# Nanobody substitutions against a YlxR domain-containing protein

The target is a YlxR domain-containing protein from Bradymonadales.

Target sequence: MYVEGHGLIHDLRRKAPGRGVWVHSDPNCLTAAVERGGFHRSLKQRLELPTAEALIAQVHAGARRRLEEALQVAMRARATFLGQTFVKEAMRQDTVAALIIASDAGESTRMKFASNAQRKGITVIDLWTGAELGQWARGEAFVSVVGICAGPQAERFLQHWKRLEAHIATPKT

Starting nanobody, numbered sequentially rather than by an antibody scheme: QVQLQESGGGLVQPGGSLRLSCAASGTNARLNAMGWYRQAPGKERELVASINSDGRTKYAESVEGRFTISRDNVKNTLYLQMNSLKPEDTAMYYCRDLIRLSWGQGTQVTVSS

This is the structural model for those sequences.
Amino acid sequence: MYVEGHGLIHDLRRKAPGRGVWVHSDPNCLTAAVERGGFHRSLKQRLELPTAEALIAQVHAGARRRLEEALQVAMRARATFLGQTFVKEAMRQDTVAALIIASDAGESTRMKFASNAQRKGITVIDLWTGAELGQWARGEAFVSVVGICAGPQAERFLQHWKRLEAHIATPKT
Amino acid sequence: QVQLQESGGGLVQPGGSLRLSCAASGTNARLNAMGWYRQAPGKERELVASINSDGRTKYAESVEGRFTISRDNVKNTLYLQMNSLKPEDTAMYYCRDLIRLSWGQGTQVTVSS
Repeated sequence: MYVEGHGLIHDLRRKAPGRGVWVHSDPNCLTAAVERGGFHRSLKQRLELPTAEALIAQVHAGARRRLEEALQVAMRARATFLGQTFVKEAMRQDTVAALIIASDAGESTRMKFASNAQRKGITVIDLWTGAELGQWARGEAFVSVVGICAGPQAERFLQHWKRLEAHIATPKT
Repeated sequence: QVQLQESGGGLVQPGGSLRLSCAASGTNARLNAMGWYRQAPGKERELVASINSDGRTKYAESVEGRFTISRDNVKNTLYLQMNSLKPEDTAMYYCRDLIRLSWGQGTQVTVSS
């Protein structure tokens, strides 16, 4: 089984960049360094730590990170509508391809925007707080809703969303 | 922010059936891609069934043909119909939001004569 594997080994060094293990993507180079002794304990611990569940969680976290990056790219490209007023109007005009609702948005905001999106068949994502969305958008304190304008950035974002769902752990065969 | 609560577990004889439910509640009760996991005593937690937001399902080989995962997006409720239960199915069963990575509290299923 090939895991998307360069980042996996690197990430397993206990999630701290300073753990002192660099890893080539080439397994032969890694194996030779381990056999020479001074490196082997830390690396063996990493290679022996992952269960199937841990590997799947790491792949999932990476896919979630790529989704976040795609949103930030869309924001920098000015392909987003920010805030309730602009998003509501953009949804009315059918120019929103994906809707982000802050994970901590108030109930009335959630009900209003989620029901409208369901009616229009718009994908809803609610993975990020309003503070995170605000920080990425314009350094604002809080953004409760973001709409991604139909177009290339929305298509890329939705491709990453579909990949995140496809990376859902496959039951053991 | 999303709370998941399982129900429907219990004691059942081999060959019997149970239907588990997982109700999503809270400020963000919309179901994402969802899964049922189980954990038998002394074993690692394992995913037995998943369903994505468009209804596509996947099953562990050990339960395929016997278990059916489904969802009700109006009620925001996930289901696991378990038929032809075996003693090996004895476990704590958990639902999980696979996108938010949140867990339910679990419901015990015991298959014993």

All structures and outcomes here are computed predictions, and none has been checked by experiment.

## CDR2 and CDR3 near target E165, D126 and H60

The first variant combines A33G, S53R and K58R. Binder A33 grazes target E165, S53 hydrogen-bonds to that glutamate, and K58 rests against target P171. If these substitutions are applied, binding is predicted to go down. The variant cannot be placed reliably on the target. Arginine may be too long to reproduce the serine's bonds, though any of the three changes could be responsible.

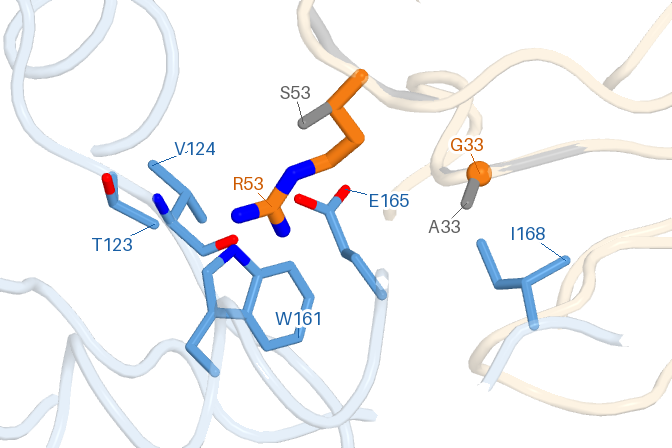
S53R and A33G laid onto the parent's pose near target W161, E165 and I168, with old side chains gray, new ones orange and target residues blue. In every panel, a dashed line is a polar contact in that particular model; the text follows the consensus of the predictions, so the two can differ.

R100H replaces a CDR3 arginine that forms a salt bridge with target D126. This variant is predicted to bind more tightly than the starting design and becomes the parent sequence. H100 hydrogen-bonds to the aspartate and lies against it, suggesting that a compact polar ring can serve in place of a charge pair.

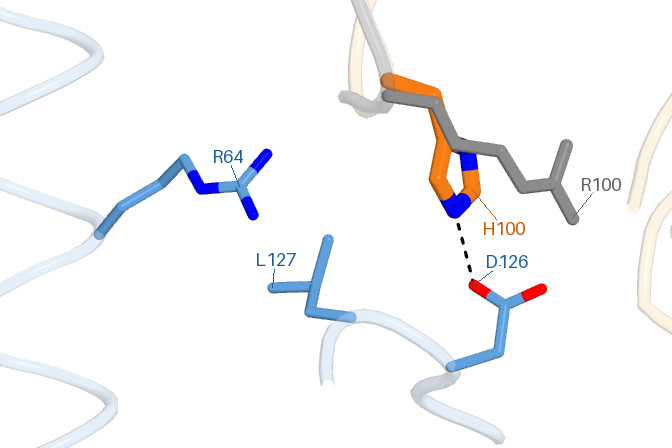
R100H beside target R64, D126 and L127.

L101W enlarges a CDR3 leucine that contacts target H60. It leaves the modelled hold looser than the parent's, with no dependable pose. The indole may be hard to accommodate in this version of the interface.

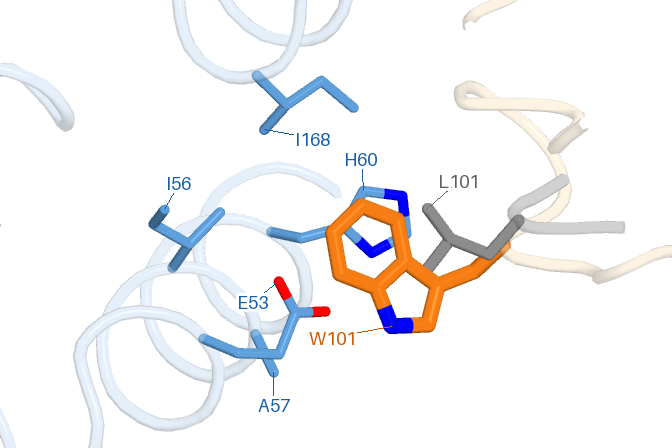
L101W beside target I56, A57 and H60.

I51P changes a CDR2 residue with no consistent target contact. Bearing it, the binder is expected to bind far less strongly, and its placement is uncertain. Proline removes a backbone NH and restricts the chain, so it probably distorts the strand leading into the loop.

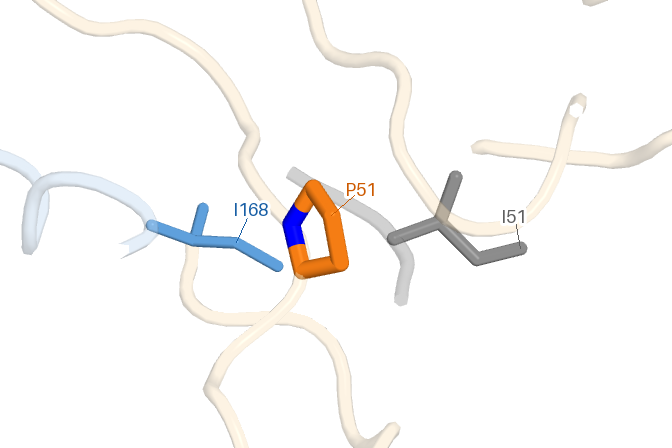
I51P laid onto the parent's pose near target I168.

L98F puts an aromatic ring where a CDR3 leucine meets target I168. If it is applied, predicted binding stays about flat, and the parent keeps leucine. F98 retains that contact, reaches target A169 and makes a backbone hydrogen bond to target H60, but these additions bring no evident benefit.

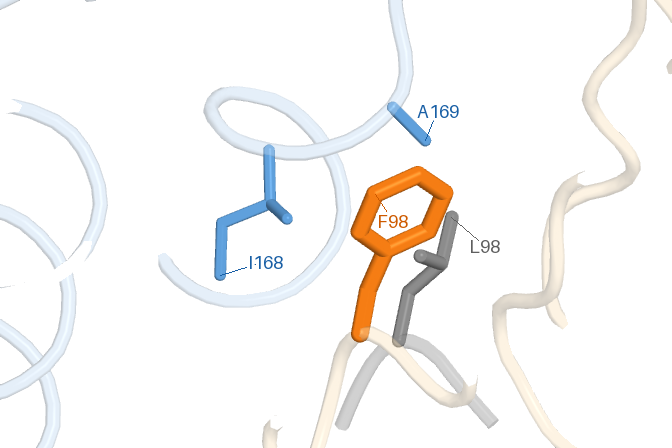
L98F beside target I168 and A169.

## The hydrophobic patch at target W161 and the surrounding loops

I99D, H100N and L101T alter CDR3 together. Binder I99 sits against target L127, W161 and L164 and makes a backbone hydrogen bond to target H60, while H100 and L101 engage target D126 and H60, respectively. This variant is predicted to bind far less tightly than the parent sequence and has no clear docking position. Pushing a charged aspartate into a hydrophobic patch is a plausible cause, although it is not tested alone.

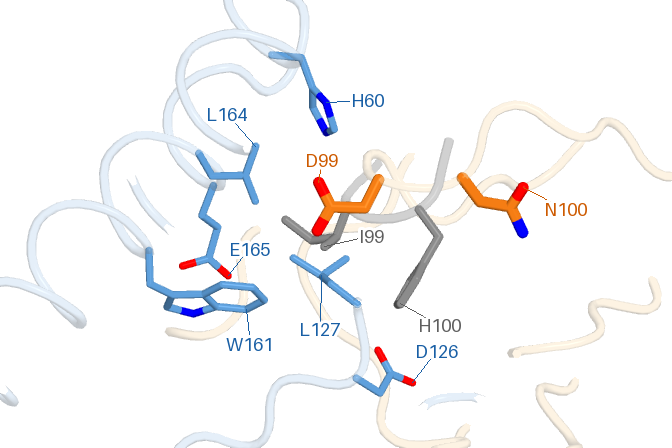
I99D and H100N laid onto the parent's pose near target D126, L127, W161 and L164.

The next variant carries N28Y, S50T and I99L. Binder N28 brushes target R110, A114 and D126, S50 skims target A169, and I99 occupies the hydrophobic patch. The substitutions leave the computed hold far looser, with no reliable pose. Leucine preserves hydrophobicity, so the cost may lie in its different branching or in the added bulk at 28 or 50.

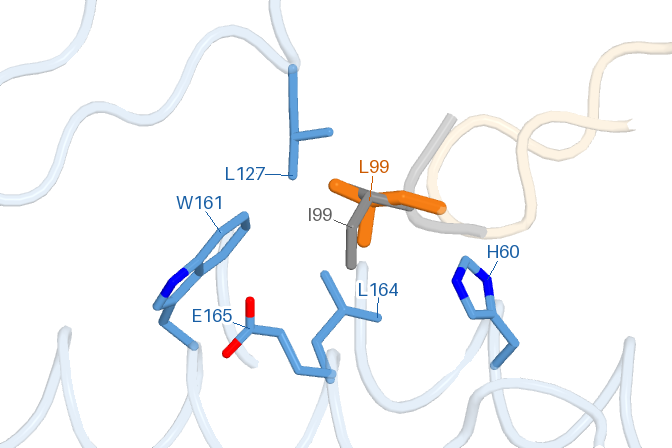
I99L beside target L127, W161 and L164.

N28T changes the same lightly engaged asparagine, while R96E replaces a CDR3 arginine salt-bridged to target E53. Bearing both, the binder is predicted to bind far less strongly. No trustworthy complex emerges. The charge reversal is the likelier cause, since it would set two carboxylates face to face.

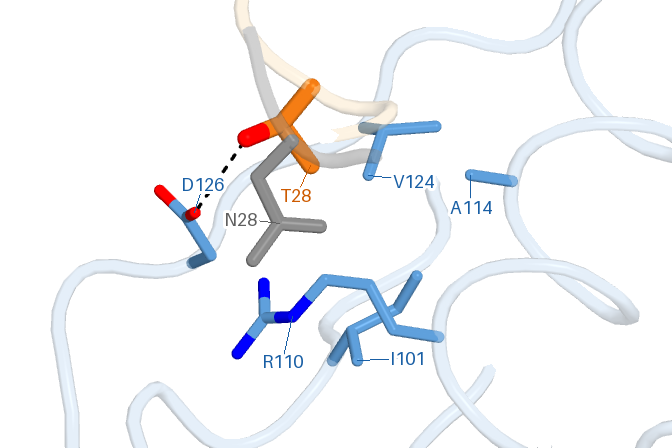
N28T beside target R110, A114 and D126.

T27D and S53L replace a threonine at the edge of target R110 and the serine bonded to target E165. If they are applied, binding is expected to drop sharply. The pose is unresolved, but leucine cannot supply the hydroxyl's hydrogen bond, which may explain part of the loss.

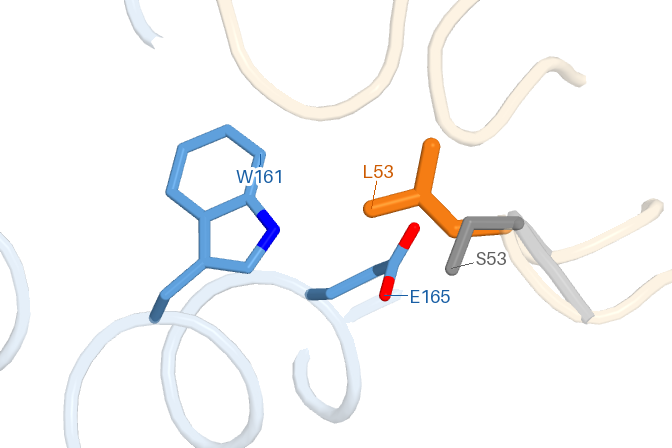
S53L laid onto the parent's pose near target W161 and E165.

S53T, K58R and I99R change residues facing target E165, P171 and the hydrophobic patch, respectively. This variant is modelled as binding far less tightly than the parent sequence and cannot be positioned with confidence. As with aspartate, a charge at binder position 99 probably suits the nonpolar surroundings poorly.

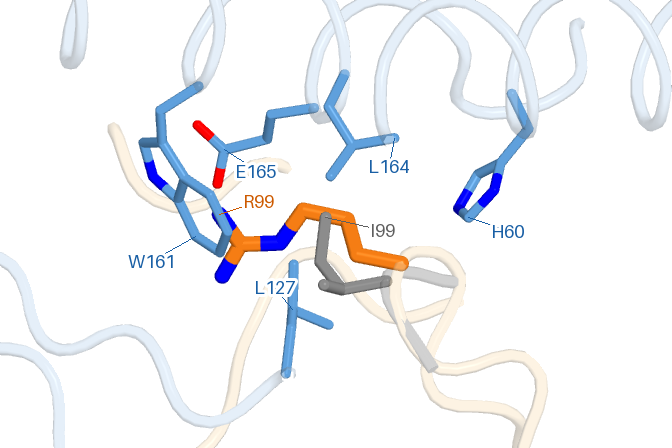
I99R laid onto the parent's pose near target L127, W161 and L164.

A33F enlarges an alanine that lies against target E165 in this parent, and L101Q makes the side chain at target H60 polar. The pair leaves the predicted hold far looser and the pose uncertain. Crowding at 33 and lost hydrophobic contact at 101 are both possible. The parent sequence still carries only R100H.

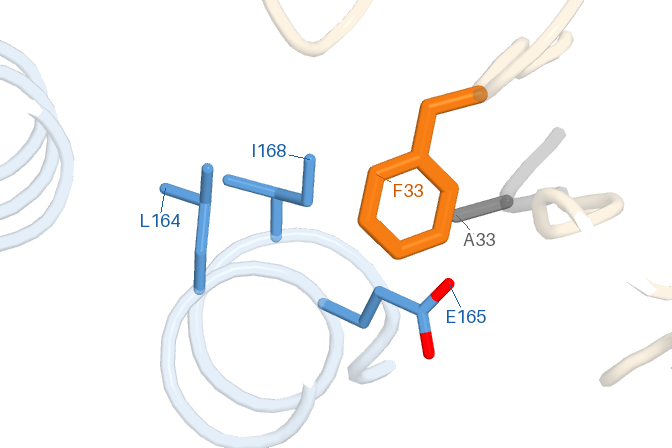
A33F beside target L164, E165 and I168.

## The target's A169–P171 loop and E53–H60 helix

G26M and K58I replace a CDR1 glycine that grazes target R110 and the CDR2 lysine on target P171. Bearing these substitutions, the binder is predicted to bind far more strongly, and both are carried forward.

The pose shifts. I58 now rests on target T170, while M26 has no consistent partner. In the binder framework, Y37 contacts and hydrogen-bonds to target E53, and L47 trades target P171 for A52. Binder S53 loses its hydrogen bonds to target E165. A shorter, nonpolar residue at 58 may let the framework settle against the helix, but neither substitution is tested alone.

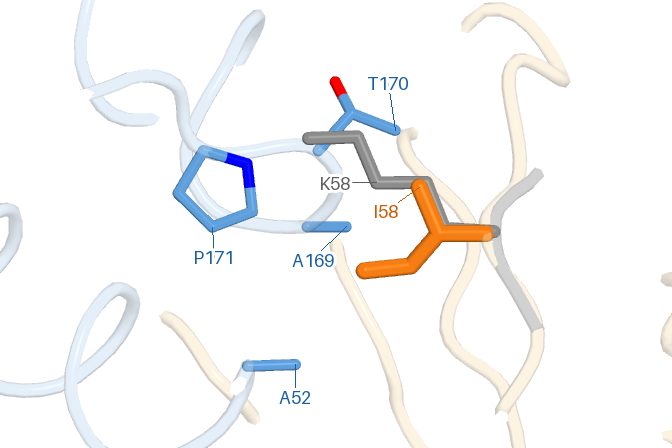
K58I near target A169, T170 and P171, with the old binder laid onto the new pose.

L98F is tried on this parent, where the leucine touches target I56, I168 and A169. If it is applied, predicted binding falls steeply. F98 keeps the same partners and binder S53 gains contact with target E165. However, binder Y37 and L47 lose their packing against target E53 and A52, and binder R56 loses a hydrogen bond to target T170. The shifted pose may have less room for a ring that was tolerated earlier.

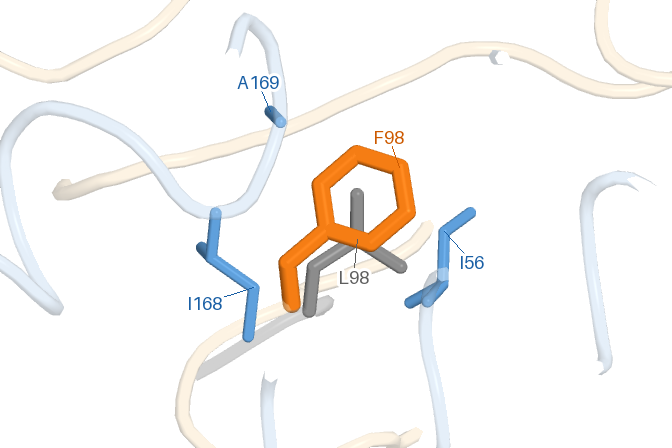
L98F beside target I56, I168 and A169.

N28G and L101W replace an asparagine now skimming target M111 and the leucine on target H60. This variant is expected to bind far less tightly than the parent sequence. With no dependable pose, there are no contacts to explain the loss.

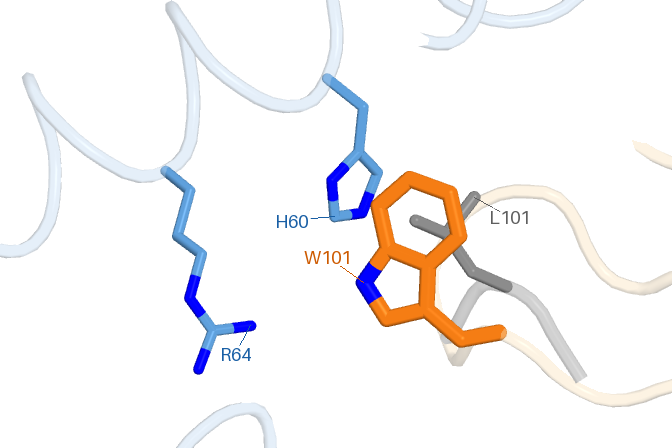
L101W laid onto the parent's pose near target H60 and R64.

## CDR1 at the target's R110 helix, with CDR2 and CDR3

T27F, H100R and L101W come together. Binder T27 has no stable contact, H100 bonds to target D126, and L101 touches target H60. The set leaves the modelled hold tighter, giving a new parent sequence.

F27 lies against target M111, R100 restores the salt bridge to target D126, and W101 spreads across target I56, A57 and H60. Binder M26, N28 and I99 gain contacts with target R110, A114 and L127, respectively, while L47 leaves target A52 and L98 leaves target I56. Since the earlier tryptophan variants fared poorly, the indole's fit probably depends on the pose and on the residues at 27, 28 or 100.

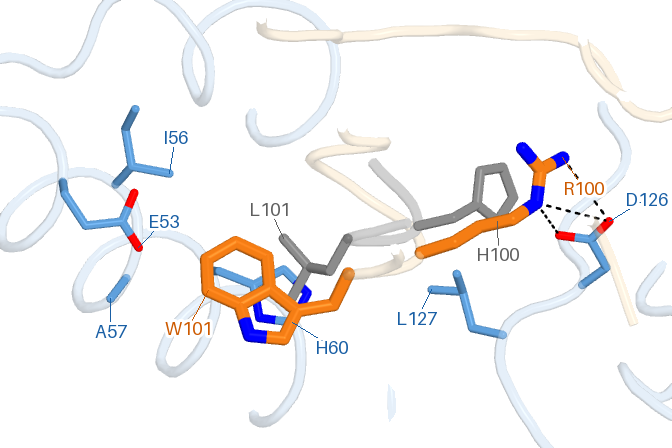
L101W and H100R beside target I56, A57, H60 and D126.

M26G, F27T and N28S shrink the CDR1 side chains that meet target R110, M111 and A114, respectively. Bearing them, the binder is predicted to bind less strongly. G26 has no steady partner and S28 only brushes target A114, although T27 reaches target R110 and M111. Binder L98 regains target I56, but R56 loses its bond to target T170. The smaller side chains probably bury less of the helix surface.

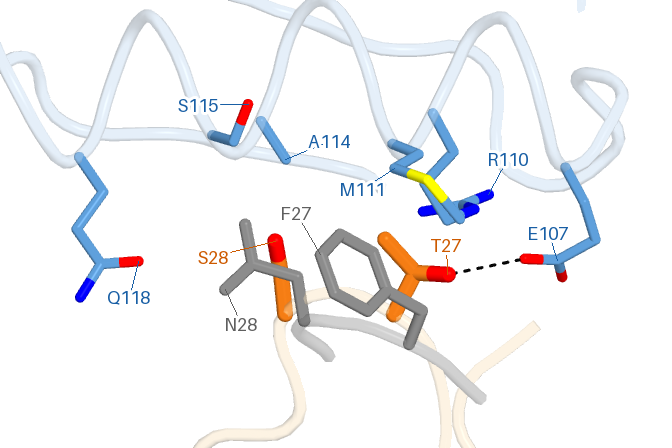
F27T and N28S beside target R110, M111 and A114.

W101L removes only the indole that covers target I56, A57 and H60. If it is applied, binding is predicted to go down sharply, so tryptophan stays. Leucine reaches only target H60. This isolates the value of W101 in the current parent, most likely from its broad ring covering more of the helix.

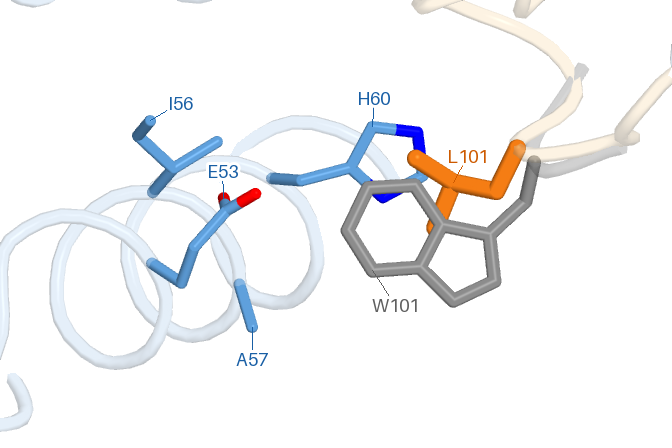
W101L beside target I56, A57 and H60.

N28G, S53T and T57H replace an asparagine against target A114, a serine again hydrogen-bonded to target E165, and a threonine grazing target T170. This variant is predicted to bind more tightly than the parent sequence, and all three substitutions are kept. G28 and H57 make only glancing contacts, and T53 touches target E165 without the hydrogen bond. Binder L98 regains target I56, while R100 comes close to the like-charged target R110. These contacts do not clearly explain the gain.

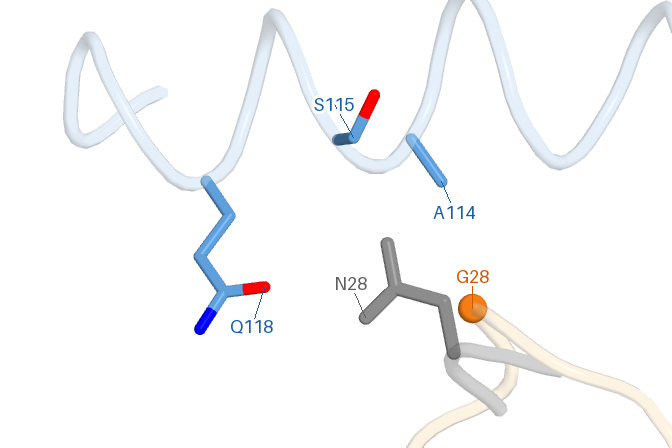
N28G beside target A114, S115 and Q118.

## The whole interface

That variant is the best design overall: QVQLQESGGGLVQPGGSLRLSCAASMFGARLNAMGWYRQAPGKERELVASINTDGRHIYAESVEGRFTISRDNVKNTLYLQMNSLKPEDTAMYYCRDLIRWSWGQGTQVTVSS

It differs from the start by G26M, T27F, N28G, S53T, T57H, K58I and L101W, with position 100 back at arginine. It is predicted to bind far more strongly than the start, through a confidently modelled interface.

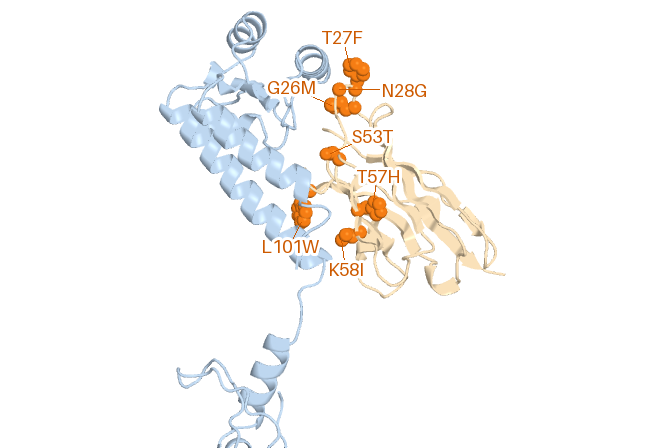
The final complex, with the target pale blue, the binder pale orange and side chains that differ from the start as orange spheres.

The predictions favor a largely hydrophobic CDR3. L98 meets target I56, I168 and A169, and I99 fills the patch at target L127, W161 and L164. W101 covers target I56, A57 and H60, though its benefit depends on the rest of the binder. Position 100 suits a partner for target D126, either histidine or arginine.

Around this core, the predictions favor large nonpolar residues at 26 and 27 against target R110 and M111, and isoleucine at 58 against target T170, although each arrived with other changes. Binder S50, N52 and R56 supply hydrogen bonds along target A166–T170, and framework Y37 and L47 rest against target E53.

They disfavor proline at 51 and, in the shifted pose, phenylalanine at 98. Combined variants also argue, less directly, against a charge at 99, glutamate at 96, a bulky residue at 33 and a polar residue such as threonine or glutamine at 101.